Interviewer: What surface of the target, a coil-containing protein, does this nanobody cover?

Designer: Mostly a face of beta strands, where leucines, isoleucines and valine lie among small polar residues, with acidic loops at its edges. Every structure and outcome here is a model's prediction, with no assay behind it.

Interviewer: The target sequence is: MNLYLISQDENTDYDTYDSAIVAAENDKEAVMIHPDGDGAEWGGRYSAWASNPINVTATEIGKADKSVEKGIVLTSFNAG

The starting nanobody, numbered sequentially like the target, is: QVQLQESGGGLVQPGGSLRLSCAASGSTAGIIAMGWYRQDPGKGRELVALIMTGGSTLYAGSVKGRFTISRDNAKNTVYLEMSSLKPEDTAVYYCNAVVKVSRGSYDLFWGQGTQVTVSS

The predicted pose of the binder on its target:
């Protein structure tokens, strides 16, 4: 797996994520990962992230250690 | 264009300490993360530590508890404090920045590397 920095510019309000580091097989998979986790609703009333994966950018930053599970590794959150 | 300048590498004995510095210059407003990678002969670059603009940090398992990444935003400089150094830490260490170059477009920039050698 690779490490990706996922970023978005759509939702920059207080109490949102601007970016996160995720482990995924490829960039298309990486943009589908929501920083609030698998159950998170994209585009909901209280969303802390982009409204749709198409508004997310994935940047490959390296290889994940073999012990790293797919999903969220680290988040960057803008608290109000 | 971002330019990265590493310093602080050198020769130390096992158990010793070093502090690496990486100063960013040029178009630095777009930097969203900075970090350190290292390269063993015959292998690709391995992520050692990363710090995101918001202050969150990530470490490779092999360096957790021994290395600390930190940032001085006023100087656009990141540091890697290395302690309890082992011969296995011998490598060329590269500074890296992840930079937003335009809307939706990100690039990685690299320093030229600084040698760290841990030997008795």
């Amino acid at each position: 797996m690779n490490l990706y920095l996922i970023s978005q510019d759509e939702n920059t309000d207080y109490d949102t994520y601007d970016s996160a580091i995720v482990a995924a097989e490829n960039d298309k998979e990486a943009v589908m990962i929501h920083p609030d986790g698998d159950g998170a609703e994209w585009g909901g009333r209280y969303s802390a992230w982009a409204s749709n994966p198409i508004n997310v950018t994935a940047t490959e930053i390296g290889k994940a250690d073999k012990s790293v599970e797919k999903g969220i590794v680290l988040t960057s959150f803008n608290a109000g | 264009q971002v330019q990265l300048q590493e310093s602080g590498g050198g020769l130390v004995q096992p158990g010793g300490s070093l502090r690496l510095s990486c100063a960013a210059s040029g178009s630095t407003a777009g930097i969203i993360a900075m970090g350190w990678y290292r390269q063993d002969p015959g292998k690709g670059r391995e992520l050692v530590a990363l710090i995101m603009t918001g202050g969150s940090t990530l470490y490779a398992g092999s360096v957790k508890g021994r290395f600390t990444i930190s940032r001085d935003n006023a100087k656009n400089t990141v540091y890697l404090e290395m302690s309890s150094l082992k011969p296995e830490d011998t490598a060329v260490y590269y500074c890296n920045a992840v930079v937003k170059v335009s809307r939706g477009s990100y690039d990685l920039f690299w320093g030229q590397g600084t040698q760290v050698t841990v030997s008795s």

The best design so far is our template, and the first mutant is L58A/K100R. L58 in CDR2 rests on target I21 and V73, and K100 in CDR3 pairs with target D9. Would it hold on more firmly?

Designer: Yes, more firmly in the prediction, so it becomes the template. A58 meets target L74, R100 keeps the salt bridge, and framework R45 gains a backbone hydrogen bond with target K63, though binder Y37 loses one to target I61. The smaller alanine may let the binder settle differently, but neither mutation is isolated.

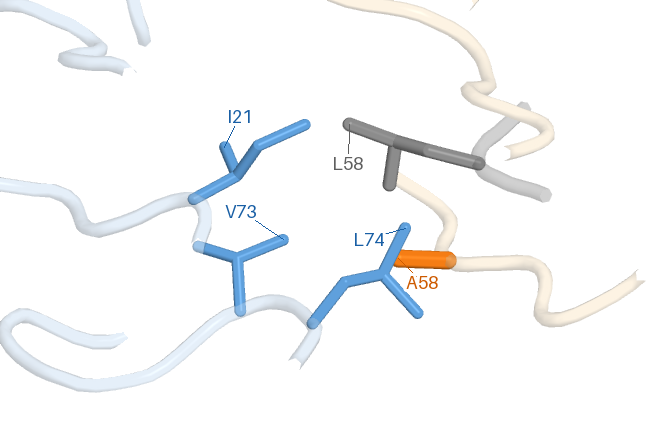
L58A beside target I21, V73 and L74, with the old side chain gray, the new one orange and target residues blue. These views use one predicted model apiece and draw its polar contacts as dashes; the description keeps to bonds found in a majority of the models.

Interviewer: In I32L/L50S/S56I, I32 in CDR1 touches target L5, L50 covers target I21, and S56 grazes target L74 and T75. Is affinity better?

Designer: No, predicted affinity is far poorer, and the model cannot place the binder reliably. Serine may leave the greasy I21 uncovered, though any of these mutations could be responsible.

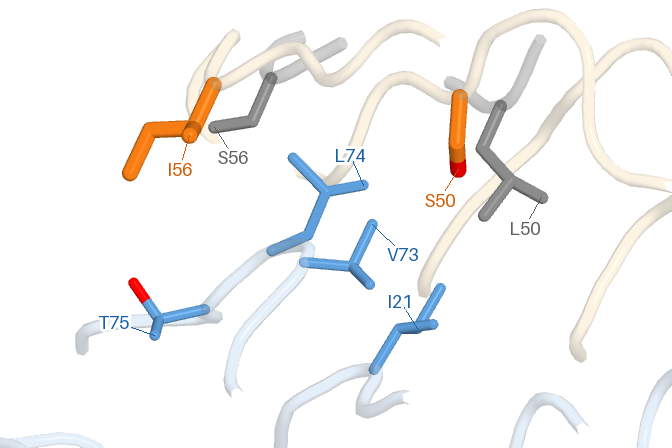
L50S and S56I near target I21, V73, L74 and T75.

Interviewer: A58 sits against target L74. With A58V, would binding suffer?

Designer: Yes, predicted binding suffers badly, with no dependable pose. Valine's branch close to the backbone may fit awkwardly. Size alone is a poor explanation, since the starting design accommodates leucine here.

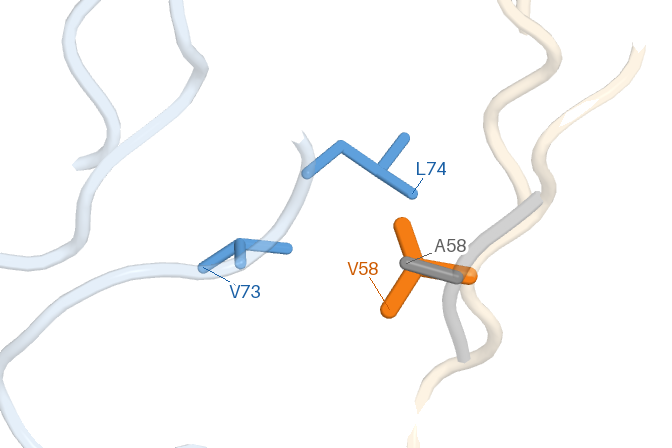
A58V beside target V73 and L74.

Interviewer: Take L50I/R100K/G104A. L50 covers target I21, R100 pairs with target D9, and G104 in CDR3 skims target T57. True or false: this costs binding.

Designer: False; predicted binding is retained, and the template stays. I50 still covers I21, A104 remains at the fringe, and K100 has no lasting contact. That salt bridge seems dispensable here, unless the other mutations compensate.

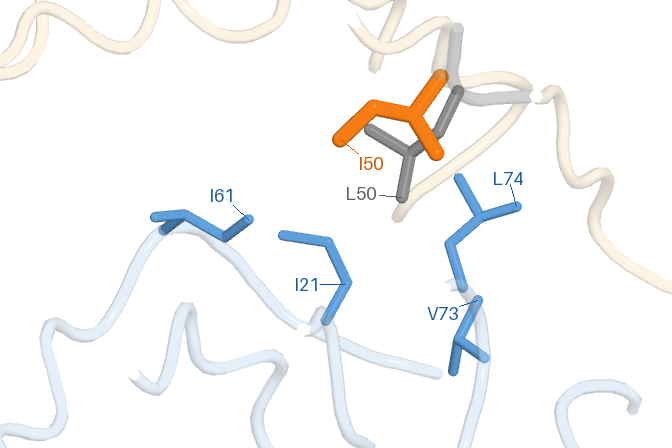
L50I near target I21, I61, V73 and L74.

Interviewer: Is G104S alone, at that glancing contact with target T57, an improvement or a regression?

Designer: Neither; it is predicted to perform on par and is not kept. Serine only brushes target S7 and D9, probably too lightly to matter.

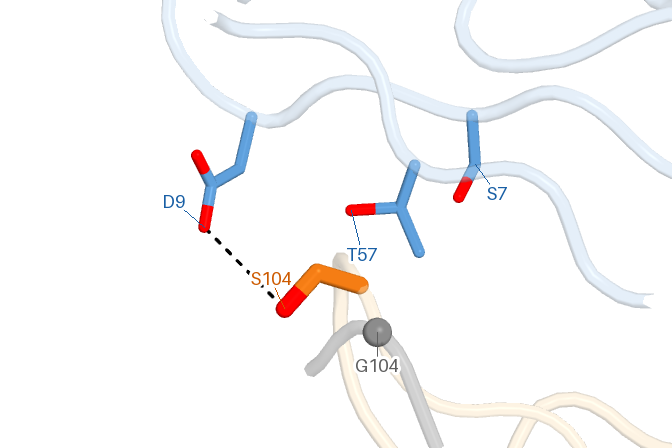
G104S near target S7, D9 and T57.

Interviewer: Does G104T, replacing the same glycine, leave binding unchanged?

Designer: No, predicted binding goes up, giving a new template. T104 nestles against target S7, Q8, D9 and T57. Binder R100 gains a salt bridge with target D18 and R103 reaches target T12, while binder I32 and V98 lose packing. Threonine's extra methyl plausibly fills space that serine leaves open.

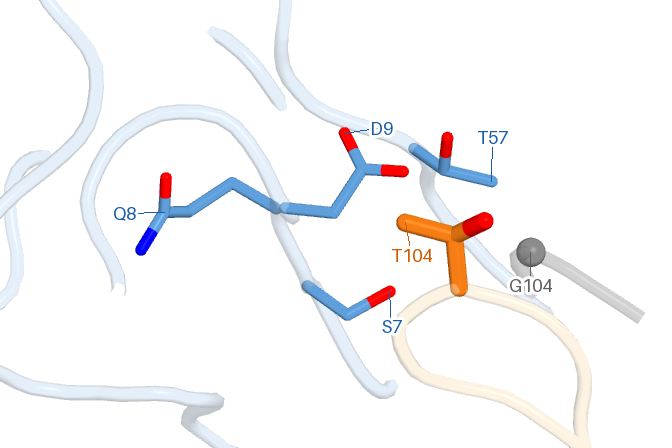
G104T among target S7, Q8, D9 and T57.

Interviewer: In L50V/T57K/Y106N, L50 touches target I21 and L74, the binder's own T57 grazes L74, and Y106 in CDR3 lies on target L5 and S7. Would the grip be firmer?

Designer: No, the modelled grip is much weaker. V50 keeps only I21, and N106 leaves L5 and hydrogen-bonds to target S7 and T59. The pose shifts, and the framework loses backbone bonds to target K63. The new polar contacts may be poor payment for lost packing.

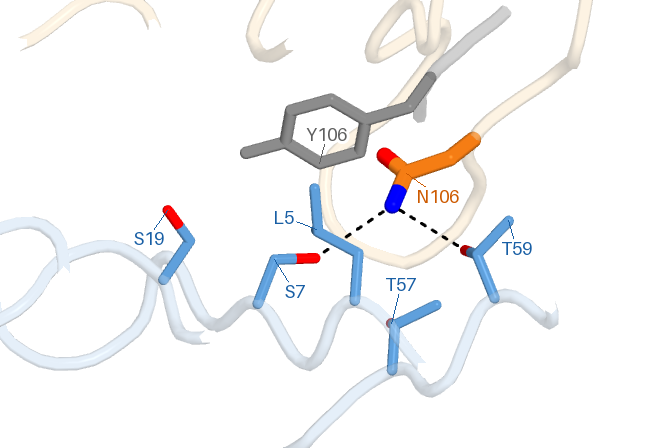
Y106N near target L5, S7, S19, T57 and T59.

Interviewer: R100 pairs with target D18. Does R100Y give better affinity?

Designer: No, poorer predicted affinity. Tyrosine finds no steady partner, and binder T104 slips off target S7. In this template, the charge pair may help hold CDR3 in place.

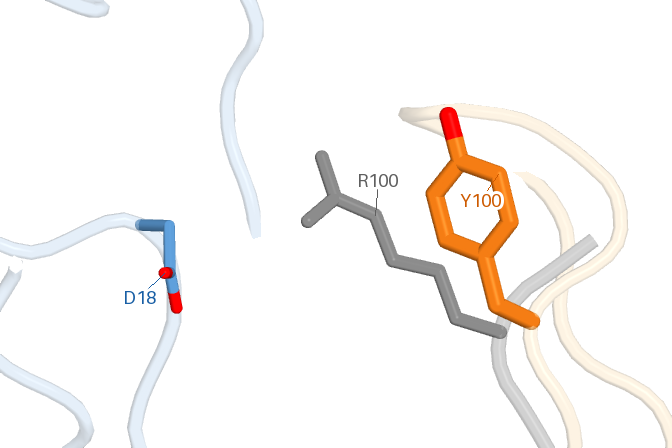
R100Y beside target D18.

Interviewer: A33 in CDR1 hardly reaches target I21, and Y106 lies on target L5 and S7. Would binding suffer with A33I/Y106H?

Designer: No, it is predicted to improve, and both mutations are carried forward. I33 spans target L5 and I21, while H106 keeps only L5. Extra hydrophobic burial by isoleucine is a likely reason, though the pair is not separated.

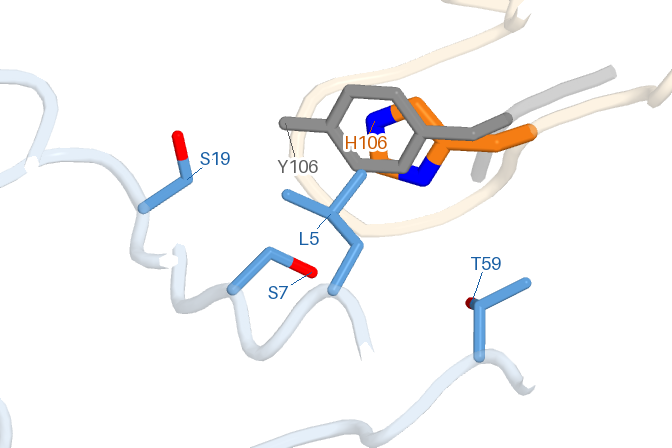
Y106H near target L5, S7, S19 and T59.

Interviewer: Now I32V/M34R/H106F. I32 grazes target L5, M34 has no stable target contact, and H106 rests on L5. True or false: binding is lost.

Designer: False; computed binding is about level, so the template stands. F106 spreads over target L5, S7 and T59, while V32 and R34 make no lasting contact. The wider footprint brings no net gain.

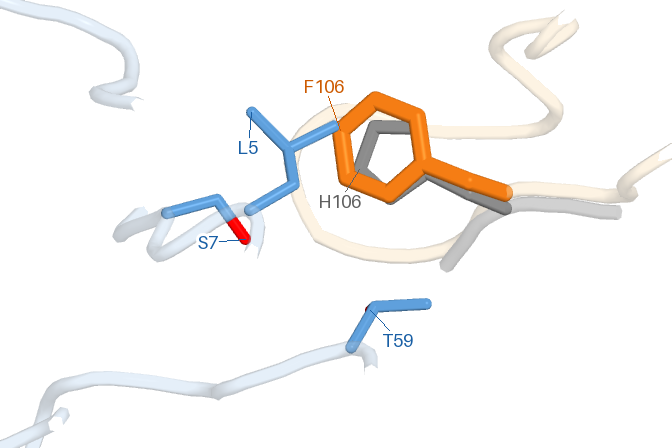
H106F near target L5, S7 and T59.

Interviewer: And H106F by itself, replacing that histidine on target L5: improvement or regression?

Designer: Neither, by prediction, and histidine stays. Phenylalanine touches L5 and adds target S7. Either flat ring seems able to cover the leucine.

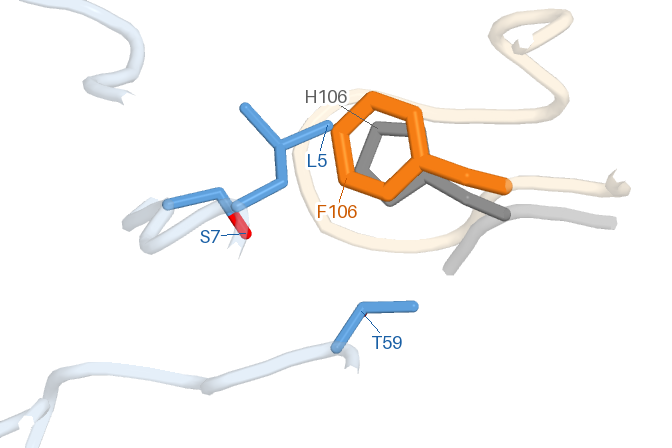
H106F alone, with target L5, S7 and T59.

Interviewer: In S56A/T57L/L108F, binder S56 and T57 skim target L74, and L108 in CDR3 leans on target I61. Is binding unchanged?

Designer: No, predicted binding drops sharply, and no trustworthy pose emerges. Phenylalanine might crowd I61, but the CDR2 mutations could equally be at fault.

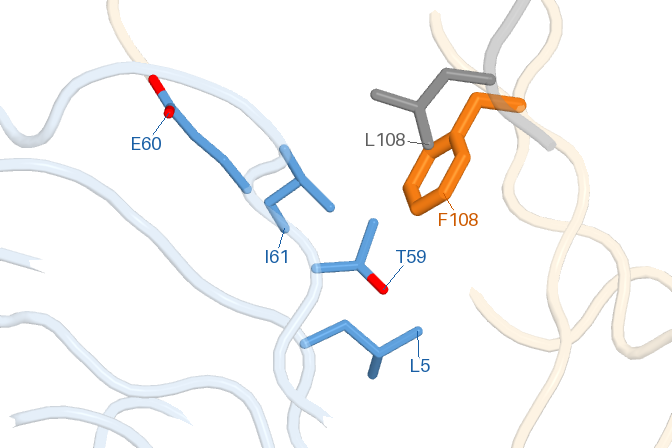
L108F near target L5, T59, E60 and I61.

Interviewer: With I33T/L50Y/R103L, I33 spans target L5 and I21, L50 covers I21, and R103 lies along target D9 and T12. Would it hold more firmly?

Designer: No, far less firmly in the model, which settles on no convincing arrangement. Both I21 partners become more polar, and a positive charge beside an acidic loop disappears. Any of that could hurt.

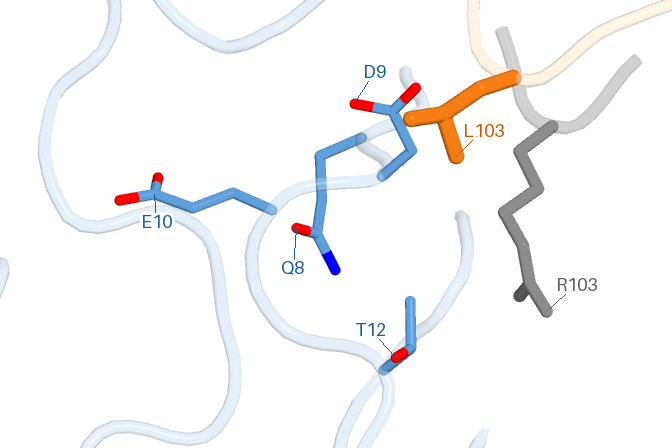
R103L near target Q8, D9, E10 and T12, with the mutant laid onto the earlier design's pose.

Interviewer: T104 fits against target S7, Q8, D9 and T57. Does T104S improve affinity?

Designer: No, predicted affinity is much poorer. Serine keeps Q8 and hydrogen-bonds to D9 but gives up S7 and T57, and binder I33 comes off target L5. Only a methyl group is removed, suggesting that its packing steadies more than this one spot.

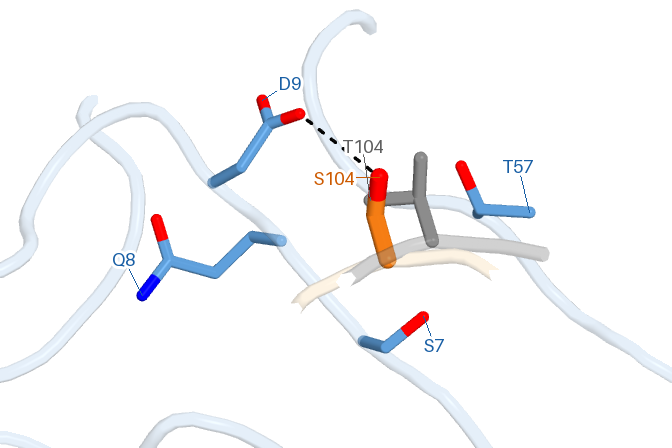
T104S among target S7, Q8, D9 and T57.

Interviewer: A58 touches target L74, and V98 in CDR3 touches target I61. Would A58Y/V98I harm binding?

Designer: Yes, the predicted loss is large. Y58 moves to target L3 and V73, I98 moves to target L5, and the shifted binder loses the backbone bond from R45 to target K63. The added bulk may push the framework out of position.

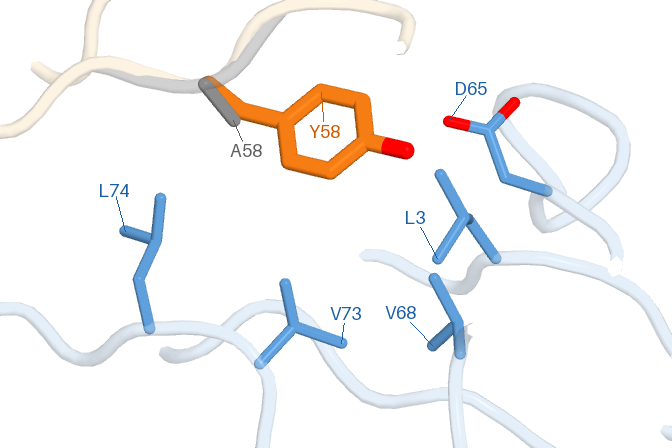
A58Y near target L3, D65, V68, V73 and L74, with the old binder laid onto the new pose.

Interviewer: Consider T57K/A58V/L108N. Binder T57 grazes target L74, A58 rests on it, and L108 leans on target I61. True or false: this costs binding.

Designer: True, much of the predicted binding goes. K57 has no steady partner, V58 touches target V73 and L74, and N108 trades I61 for a hydrogen bond to target E60's backbone. Framework bonds to target S67 also disappear. A58V is damaging alone in an earlier template, so it may contribute here.

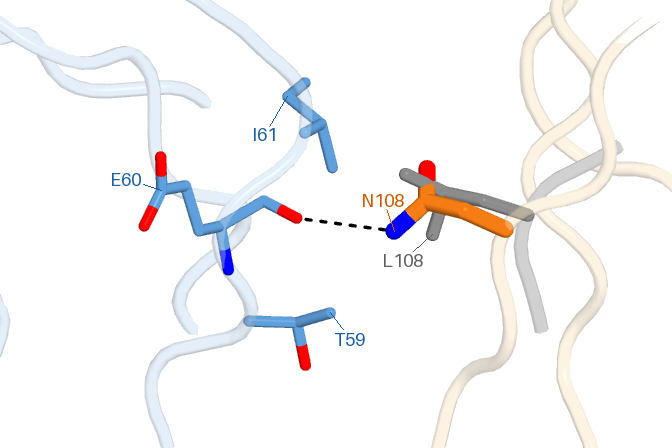
L108N near target T59, E60 and I61.

Interviewer: T104I/L108E changes the threonine against target S7, Q8, D9 and T57, and the leucine on target I61. Improvement or regression?

Designer: A large predicted regression, without a credible pose. Isoleucine removes a hydroxyl from polar surroundings, and glutamate puts charge by a hydrophobic residue. Their effects cannot be separated.

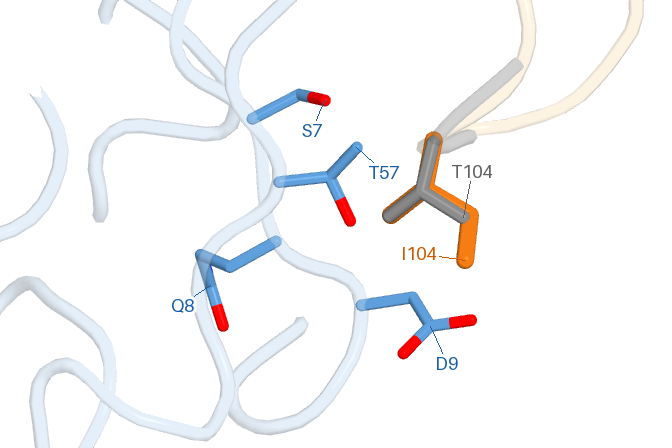
T104I among target S7, Q8, D9 and T57.

Interviewer: In M34R/S102T/H106F, neither M34 nor S102 in CDR3 steadily touches the target, and H106 rests on target L5. Does binding stay the same?

Designer: No, predicted binding rises, and this becomes the template. F106 covers target L5, S7 and T59, but R34 and T102 have no stable contacts. Since H106F alone is neutral, the contacts do not explain the gain. An indirect effect on loop shape is possible.

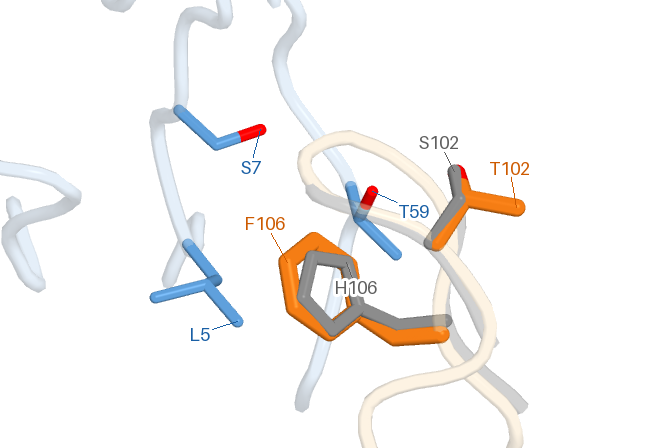
H106F and S102T, with target L5, S7 and T59.

Interviewer: For I32F/T57V/R103K, I32 skims target L5, binder T57 skims target L74, and R103 lies along target D9 and T12. Would it hold on more firmly?

Designer: No, about as firmly in the prediction, so it is not kept. F32 reaches target L5 and S19, V57 stays peripheral, and K103 keeps arginine's contacts, perhaps because it is also long and positive.

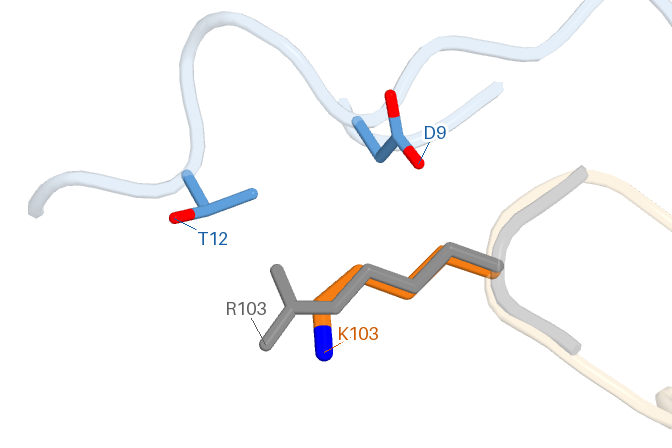
R103K beside target D9 and T12.

Interviewer: Which design is best overall?

Designer: The one carrying A33I/M34R/L58A/K100R/S102T/G104T/Y106F relative to the start. It is predicted to bind far better, with a confidently modelled interface.

Its sequence is: QVQLQESGGGLVQPGGSLRLSCAASGSTAGIIIRGWYRQDPGKGRELVALIMTGGSTAYAGSVKGRFTISRDNAKNTVYLEMSSLKPEDTAVYYCNAVVRVTRTSFDLFWGQGTQVTVSS

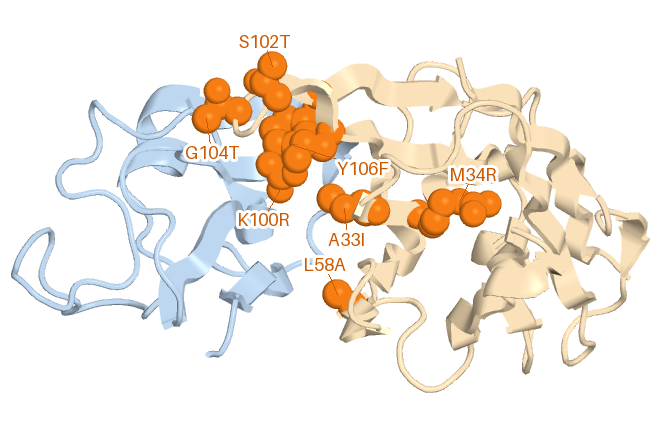
The final complex, with the target pale blue, the binder pale orange and side chains that differ from the start as orange spheres.

Interviewer: What does this target want from a binder?

Designer: The predictions favor hydrophobic cover for its strands: binder I33, L50 and M52 around target I21, a ring at binder 106 over target L5, alanine at binder 58 against target L74, and L108 on target I61. At the acidic loops, they favor threonine at binder 104, arginine at 100 for target D18, and arginine or lysine at 103. The framework shares the load, with Y37 and L47 on target L3 and hydrogen bonds to target I61, K63 and S67.

The clearest things to avoid, each predicted to hurt alone, are valine at binder 58, serine in place of T104 and tyrosine at 100. The predictions also disfavor polar replacements at binder 33, 50 and 108, and asparagine at 106, though that evidence comes only from combined mutations.